# Editing a minibinder against a bacterial DUF2442 domain-containing protein

Target sequence: MFYPRIKDVKPLKDYTLIVAFDNGQIKKYDMRPLIAMPPFDILKDPLLFSMARVEAGGYGISWSDELDLSEYELWEHGELIANADAPPEG

Starting binder, 72 residues: SRREEFRRFVLEVLPDLTEEQLEAIVAFFMDEGTITTKADIKDYLAEIGVPPPSDEAIRRIRRTYHQYLESQ

Predicted complex (target, then binder):
Amino acid sequence: MFYPRIKDVKPLKDYTLIVAFDNGQIKKYDMRPLIAMPPFDILKDPLLFSMARVEAGGYGISWSDELDLSEYELWEHGELIANADAPPEG
Amino acid sequence: SRREEFRRFVLEVLPDLTEEQLEAIVAFFMDEGTITTKADIKDYLAEIGVPPPSDEAIRRIRRTYHQYLESQ
Repeated sequence: MFYPRIKDVKPLKDYTLIVAFDNGQIKKYDMRPLIAMPPFDILKDPLLFSMARVEAGGYGISWSDELDLSEYELWEHGELIANADAPPEG
Repeated sequence: SRREEFRRFVLEVLPDLTEEQLEAIVAFFMDEGTITTKADIKDYLAEIGVPPPSDEAIRRIRRTYHQYLESQ
């Protein structure tokens, strides 16, 4: 099954990622469980966390060559908060 | 088996992997099954002395694994 790729990411001060997908859905993803443990624990630094970028083609986000998170994780375990491209009720 | 099915999916997407790379990658994903970084995959391969494929190939393998999971 194909699932959408990431169009954009916005890191928030509370370690939430707001993730826009190319199918128009917007999800939030809570990074707090991951930043409690290696290897993501360096992202407790808010400057580093704020550097989140969408990888080429929308196949995930990265903070460095050492730290990335797949589009699958953000899609599968993110919480839908908006659907900008879908008609209302559909 | 799920190991053999995933092996086929990877070969279909990346037919140029060496046998050594293919077997190591299949083993990694069959045993991990959780959140993984590209660095996790590269570190595993380095530990067992297998040269890693390109970052692009690693991204495609990881997506192939997730597409395989969705087909179950």

The starting binder met the target in two areas. Its loop residues I35 and T37 lay against target F40, while K38 and A39 of helix 3 faced the target's acidic E55, E66 and D68. Helix 4 ran past target Y3, Y59 and Y72, with binder R62 and R63 forming salt bridges to target D68 and E71, respectively.

All structures and binding changes here were computed, not measured. Each mutant was built from, and compared with, the best design up to that point, called the baseline.

## 1. Position 70

The edit was E to D at position 70. Binder E70 hydrogen-bonded to target Y72 and rested against it, close to the like-charged target E76.

The edit had a neutral influence on predicted binding, and the baseline stood. The mutant could not be placed reliably on the target, so the shorter acid's contacts remained unknown.

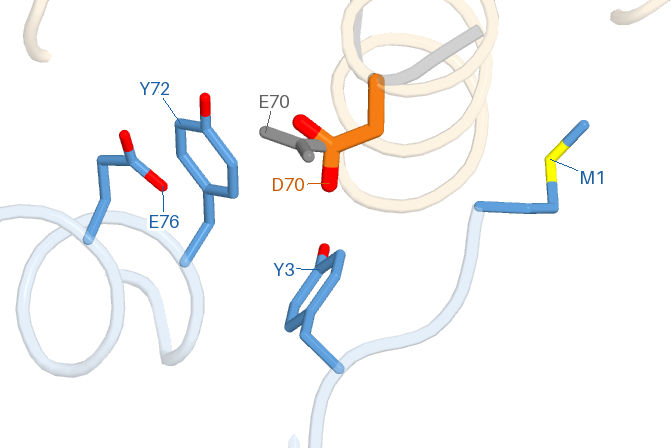
E to D at position 70 near target Y72 and E76, with the old side chain gray, the new one orange and target residues blue. Throughout, dashed lines are the polar contacts of just the one model drawn; the text follows the consensus of the predictions, so the two can differ.

## 2. Position 35

The edit was I to V at position 35, where isoleucine touched target L34, F40 and E73.

Incorporating valine was predicted to leave affinity about the same, and it was not kept. One methylene smaller, it reached target F40 and E73 but not L34, suggesting that this last contact contributed little.

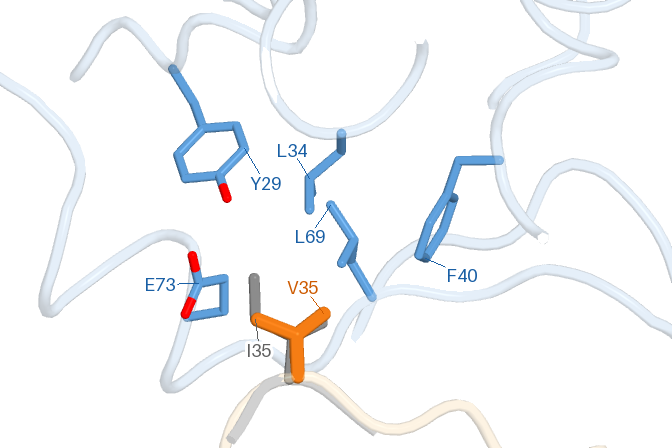
I to V at position 35, with target L34, F40 and E73.

## 3. Position 62

The edit was R to Y at position 62. The arginine paired with target D68 and lay against target S70.

With tyrosine in place, the binder was expected to bind worse, so R62 stayed. No dependable complex emerged, but an uncharged ring cannot form the salt bridge, which probably contributed.

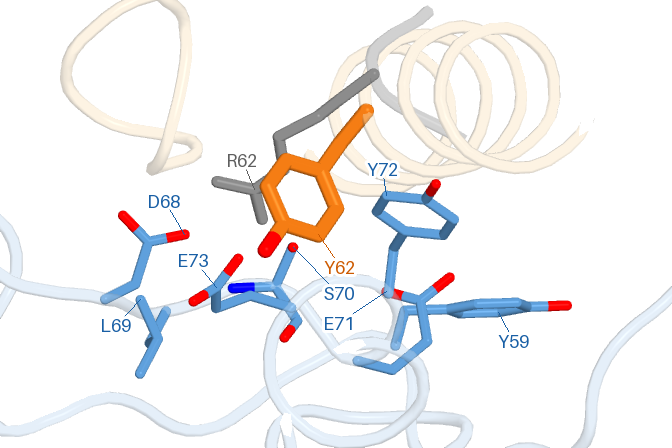
R to Y at position 62, overlaid on the baseline pose near target D68 and S70.

## 4. Positions 37, 39, 62 and 69

This mutant combined T to G at position 37, A to L at 39, R to Y at 62 and L to Q at 69. T37 touched target F40, A39 target E66, and R62 target D68 and S70; L69 had no consistent partner.

Together the edits disfavored predicted binding and were dropped. The binding geometry was uncertain. Tyrosine 62 had already been unfavorable alone, so the other edits could not be judged.

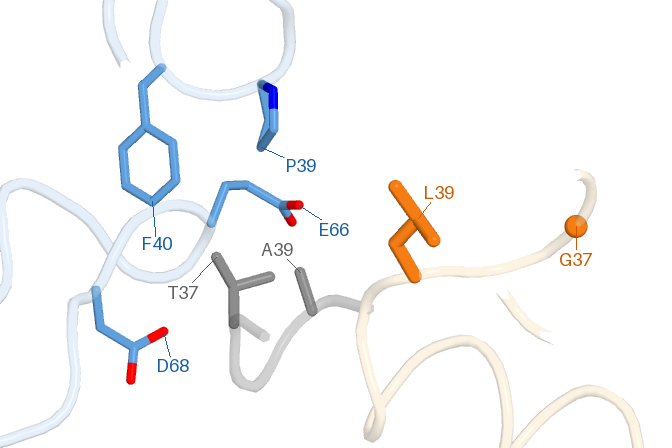
A to L at position 39 and T to G at 37, overlaid on the baseline pose near target F40 and E66.

## 5. Position 59

The edit was R to F at position 59 in helix 4. The arginine only grazed target E55 and Y59.

Incorporating phenylalanine was predicted to boost affinity greatly, and the mutant became the baseline. The ring settled against both residues, probably offering the target tyrosine a broader, more rigid surface. Elsewhere, binder R62 gained a hydrogen bond to the target Y59 backbone. The improvement came even though binder K38 lost its salt bridge to target E55 and its packing against D68, and binder R63 neared the like-charged target R5.

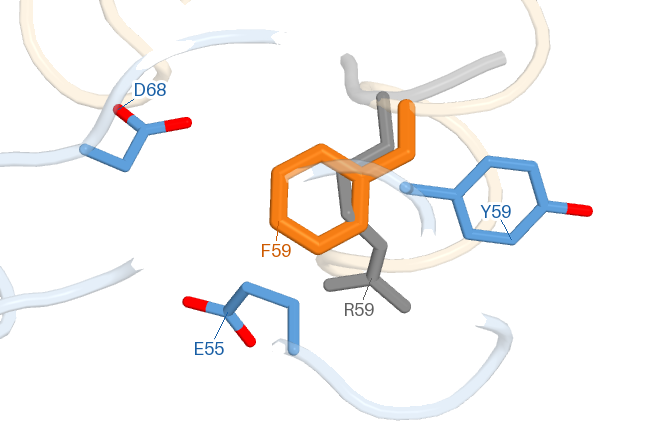
R to F at position 59, with target E55, Y59 and D68.

## 6. Position 34

The edit was T to E at position 34. This loop threonine touched target Y72 and hydrogen-bonded to target E73.

With glutamate in place, modelled binding was about the same, and T34 stayed. E34 still touched target Y72 and hydrogen-bonded to target H77, but its charge lay near target E73, so gain and repulsion may have cancelled. Binder H66 and Q67 also lost contact with target Y3.

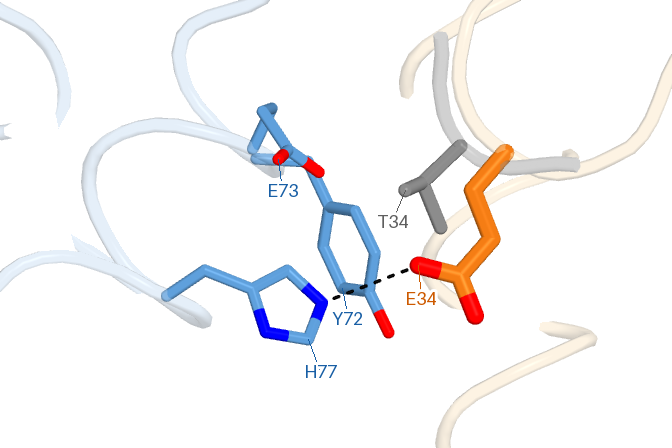
T to E at position 34, with target Y72, E73 and H77.

## 7. Positions 35, 59, 60 and 62

The edits were I to V at position 35, F to N at 59, R to I at 60 and R to H at 62. I35 sat by target L34, F40 and E73. The other three all contacted target Y59, and R62 also paired with target D68.

The set strongly disfavored predicted binding and was discarded. No reliable placement was found. Since valine 35 had been tolerated earlier, the helix 4 edits were the likelier cause.

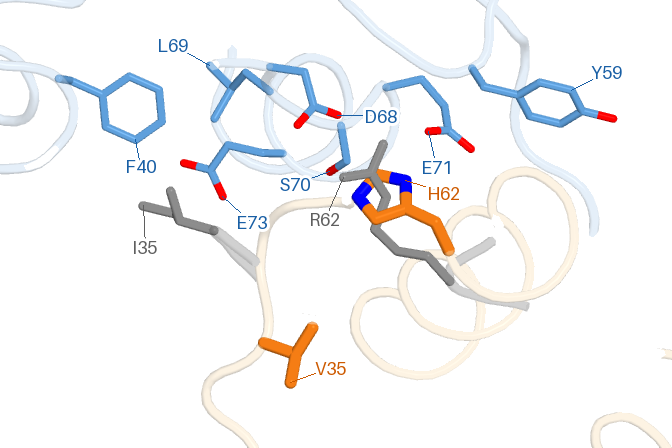
I to V at position 35 and R to H at 62, overlaid on the baseline pose near target F40, Y59 and D68.

## 8. Position 62

The edit was R to E at position 62, where arginine engaged target D68, S70 and the backbone of Y59.

Incorporating glutamate was predicted to reduce affinity sharply, so the baseline held. The arrangement of the complex was unresolved, but reversing the charge presumably turned attraction to target D68 into repulsion. Like tyrosine earlier, glutamate could not preserve the salt bridge.

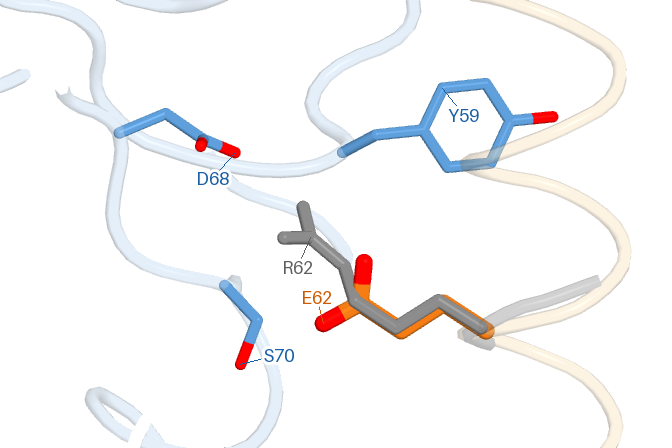
R to E at position 62, overlaid on the baseline pose near target Y59, D68 and S70.

## 9. Positions 37, 64, 68 and 70

The edits were T to L at position 37, T to R at 64, Y to L at 68 and E to A at 70. T37 skimmed target F40, E66 and D68, and E70 touched target Y72 near E76. Binder T64 and Y68 made no lasting contact.

With these in place, the binder was expected to bind better, and all four entered the baseline. L37 nestled against target P39 and F40, while A70 just brushed target Y3 and Y72. Positions 64 and 68 stayed unengaged, and binder R62 lost its bond to the target backbone. Better nonpolar packing and less repulsion from target E76 were both plausible reasons, though neither was isolated.

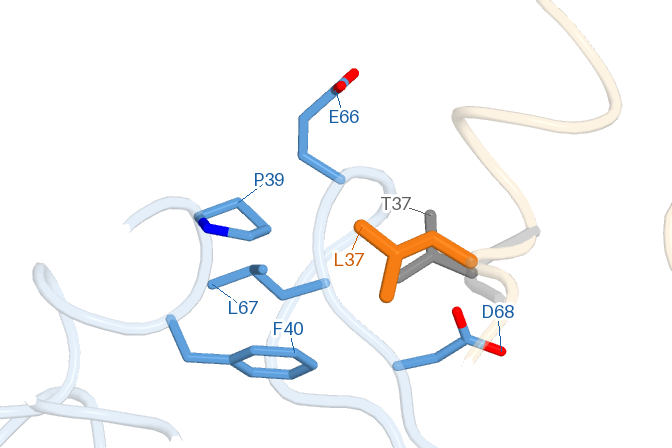
T to L at position 37, with target P39, F40 and L67.

## 10. Positions 37, 62, 64 and 66

This mutant carried L to P at position 37, R to Y at 62, R to N at 64 and H to D at 66. L37 touched target P39 and F40, R62 target D68 and S70, and H66 target Y3 and Y72. R64 had no regular partner.

The combination heavily disfavored computed binding and was set aside. Without a trustworthy pose the cause stayed open, although the mutant again lacked R62 and added an acid near an acidic surface.

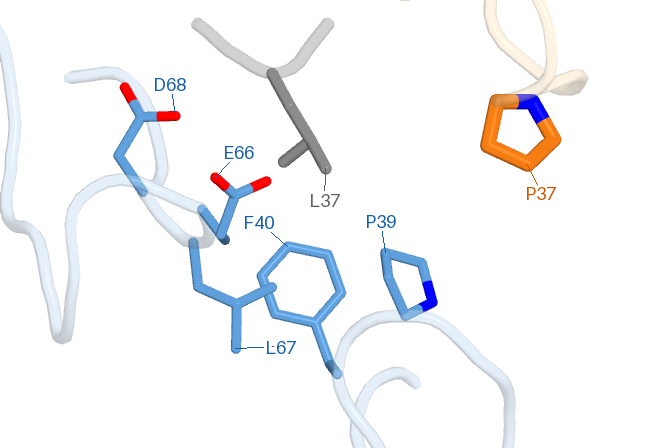
L to P at position 37, overlaid on the baseline pose near target P39 and F40.

## 11. Positions 38, 59 and 67

The edits were K to V at position 38, F to R at 59 and Q to E at 67. The K38 backbone hydrogen-bonded to target D68, F59 lay against target E55 and Y59, and Q67 touched target Y3.

Incorporating them was predicted to reduce affinity, and none was kept. V38 retained the backbone bond, R59 formed a salt bridge with target E55, and E67 bonded to target M1, backbone to backbone. These polar contacts may not have repaid the lost ring packing on target Y59.

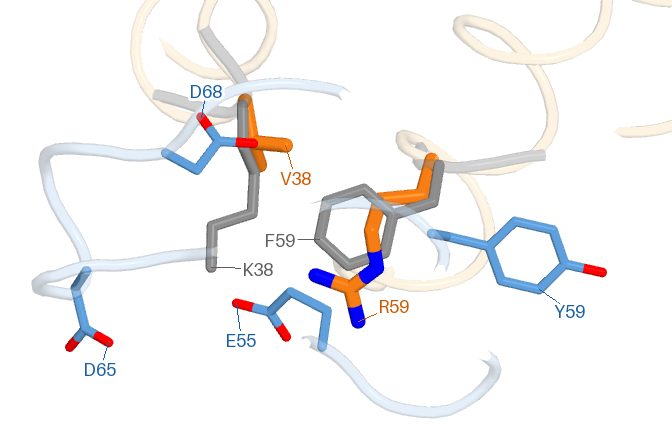
F to R at position 59 and K to V at 38, with target E55, Y59 and D68.

## 12. Positions 63, 64, 66 and 67

The edits were R to L at position 63, R to W at 64, H to E at 66 and Q to M at 67. R63 paired with target E71 and hydrogen-bonded to the target Y3 backbone. H66 touched target Y3 and Y72, Q67 touched target Y3, and R64 was unengaged.

With these in place, the binder was expected to bind far worse, and the baseline remained. L63 touched target Y3 and Y59 but made neither polar link, a likely cost. A hydrogen bond from binder E66 to target S70 and packing of M67 against target M1 apparently did not compensate.

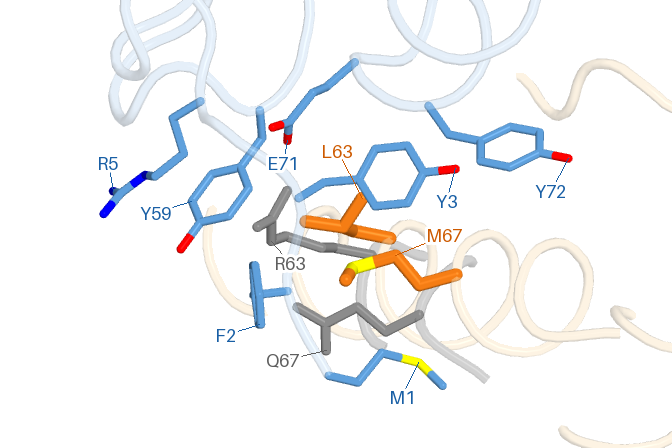
R to L at position 63 and Q to M at 67, with target M1, Y3, Y59 and E71.

## 13. Positions 36, 37, 59 and 67

This mutant combined T to P at position 36, L to T at 37, F to R at 59 and Q to E at 67. T36 had no stable contact; L37 met target P39 and F40, F59 target E55 and Y59, and Q67 target Y3.

The edits strongly disfavored modelled binding and were dropped. The binder's placement was uncertain. Losing two nonpolar contacts at once may have hurt, as may constraining the loop with proline.

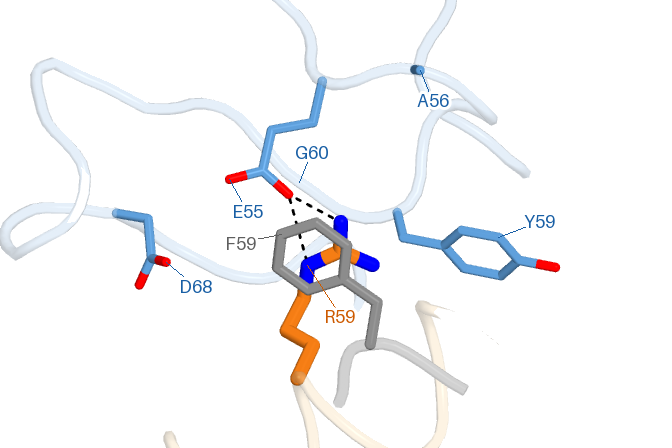
F to R at position 59, with target E55, Y59 and D68.

## 14. Position 36

The edit was T to I at position 36, a loop residue with no persistent target contact.

Incorporating isoleucine was predicted to boost affinity, and it joined the baseline. I36 found no steady partner either, and binder D55 moved near the like-charged target E55. The contacts did not explain this gain.

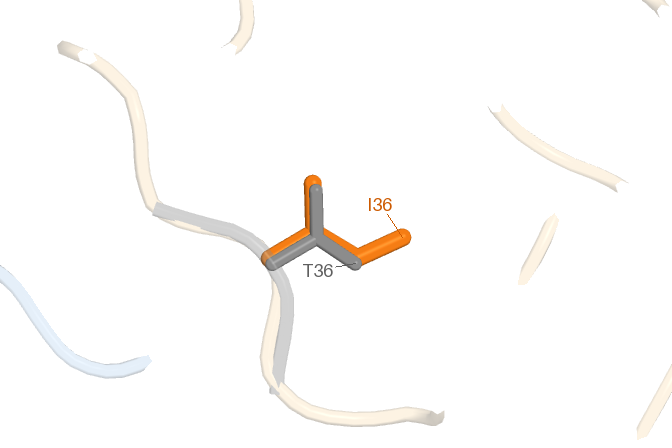
T to I at position 36, with no target residue near enough to draw.

## 15. Positions 56, 59 and 67

The edits were E to R at position 56, F to V at 59 and Q to L at 67. E56 grazed target Y59, F59 rested on target E55 and Y59, and Q67 touched target Y3.

With these in place, predicted binding was far worse, and they were discarded. R56 made no consistent contact, V59 reached target Y59 but not E55, and binder L67 touched target F2 and Y3. Loss of the ring was a likely contributor, since every mutant that replaced F59 had fared worse, though always alongside other edits.

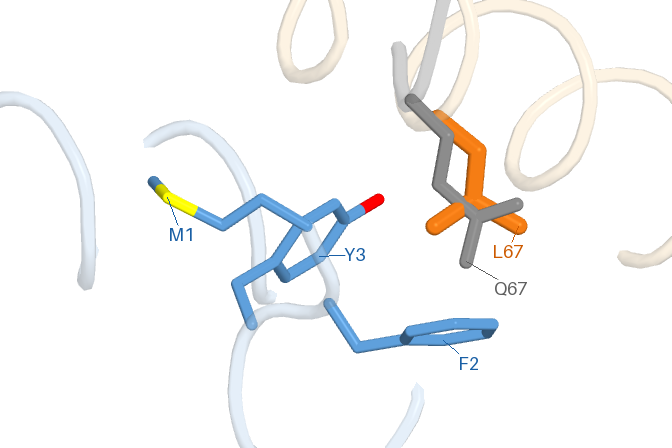
Q to L at position 67, with target M1, F2 and Y3.

## 16. Positions 32, 38 and 43

The edits were E to A at position 32, K to T at 38 and D to R at 43. In this baseline, K38 paired with target E55 and bonded through its backbone to target D68. E32 and D43 had no regular partners.

The edits favored predicted binding, and all three were kept. T38 retained the backbone bond and added packing and a side-chain hydrogen bond to target D68. R43 formed a salt bridge with target E66, while A32 stayed unengaged. Binder R62 now paired with target E55, and Q67 bonded to the target M1 backbone. A closer match to the acidic patch probably helped, although no edit was tested alone.

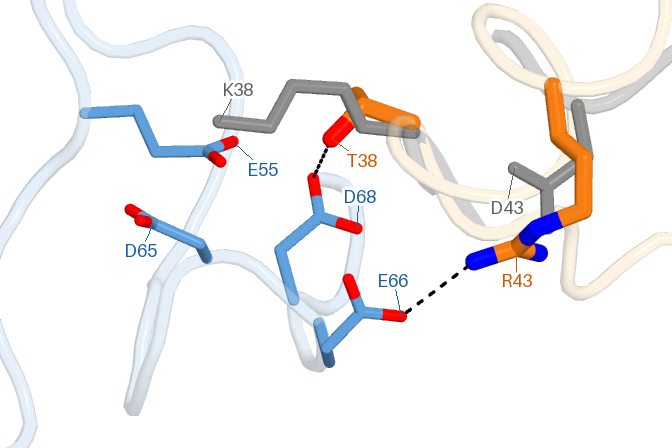
K to T at position 38 and D to R at 43, with target E55, E66 and D68.

## What this target wants from a binder

Mutant 16 was the best design, with a confidently modelled interface and far better predicted binding than the start. It carried A32, I36, L37, T38, R43, F59, R64, L68 and A70.

Final binder: SRREEFRRFVLEVLPDLTEEQLEAIVAFFMDAGTIILTADIKRYLAEIGVPPPSDEAIFRIRRRYHQLLASQ

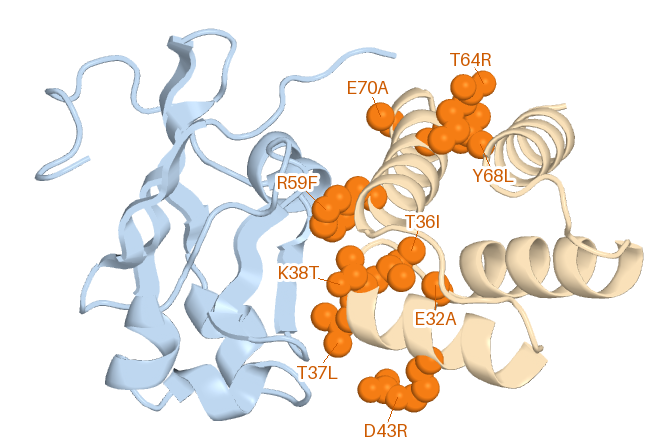
The final complex, with the target pale blue, the binder pale orange and side chains changed from the start as orange spheres.

The predictions favored nonpolar packing in two places. Phenylalanine at binder position 59, against target E55 and Y59, gave the largest gain from a single edit. Aliphatic side chains at binder positions 35 and 37 covered the patch around target F40. Isoleucine between them also helped, for unclear reasons.

Opposite the target's acids, the predictions favored positive charges and hydrogen-bond donors. The evidence was firmest for binder R62 facing target D68. Support for R63 facing target E71, R43 facing target E66 and T38 facing target D68 came only from combined edits.

The predictions argued against replacing R62, especially with an acid, and, less directly, against giving up the F59 ring or the polar links of R63.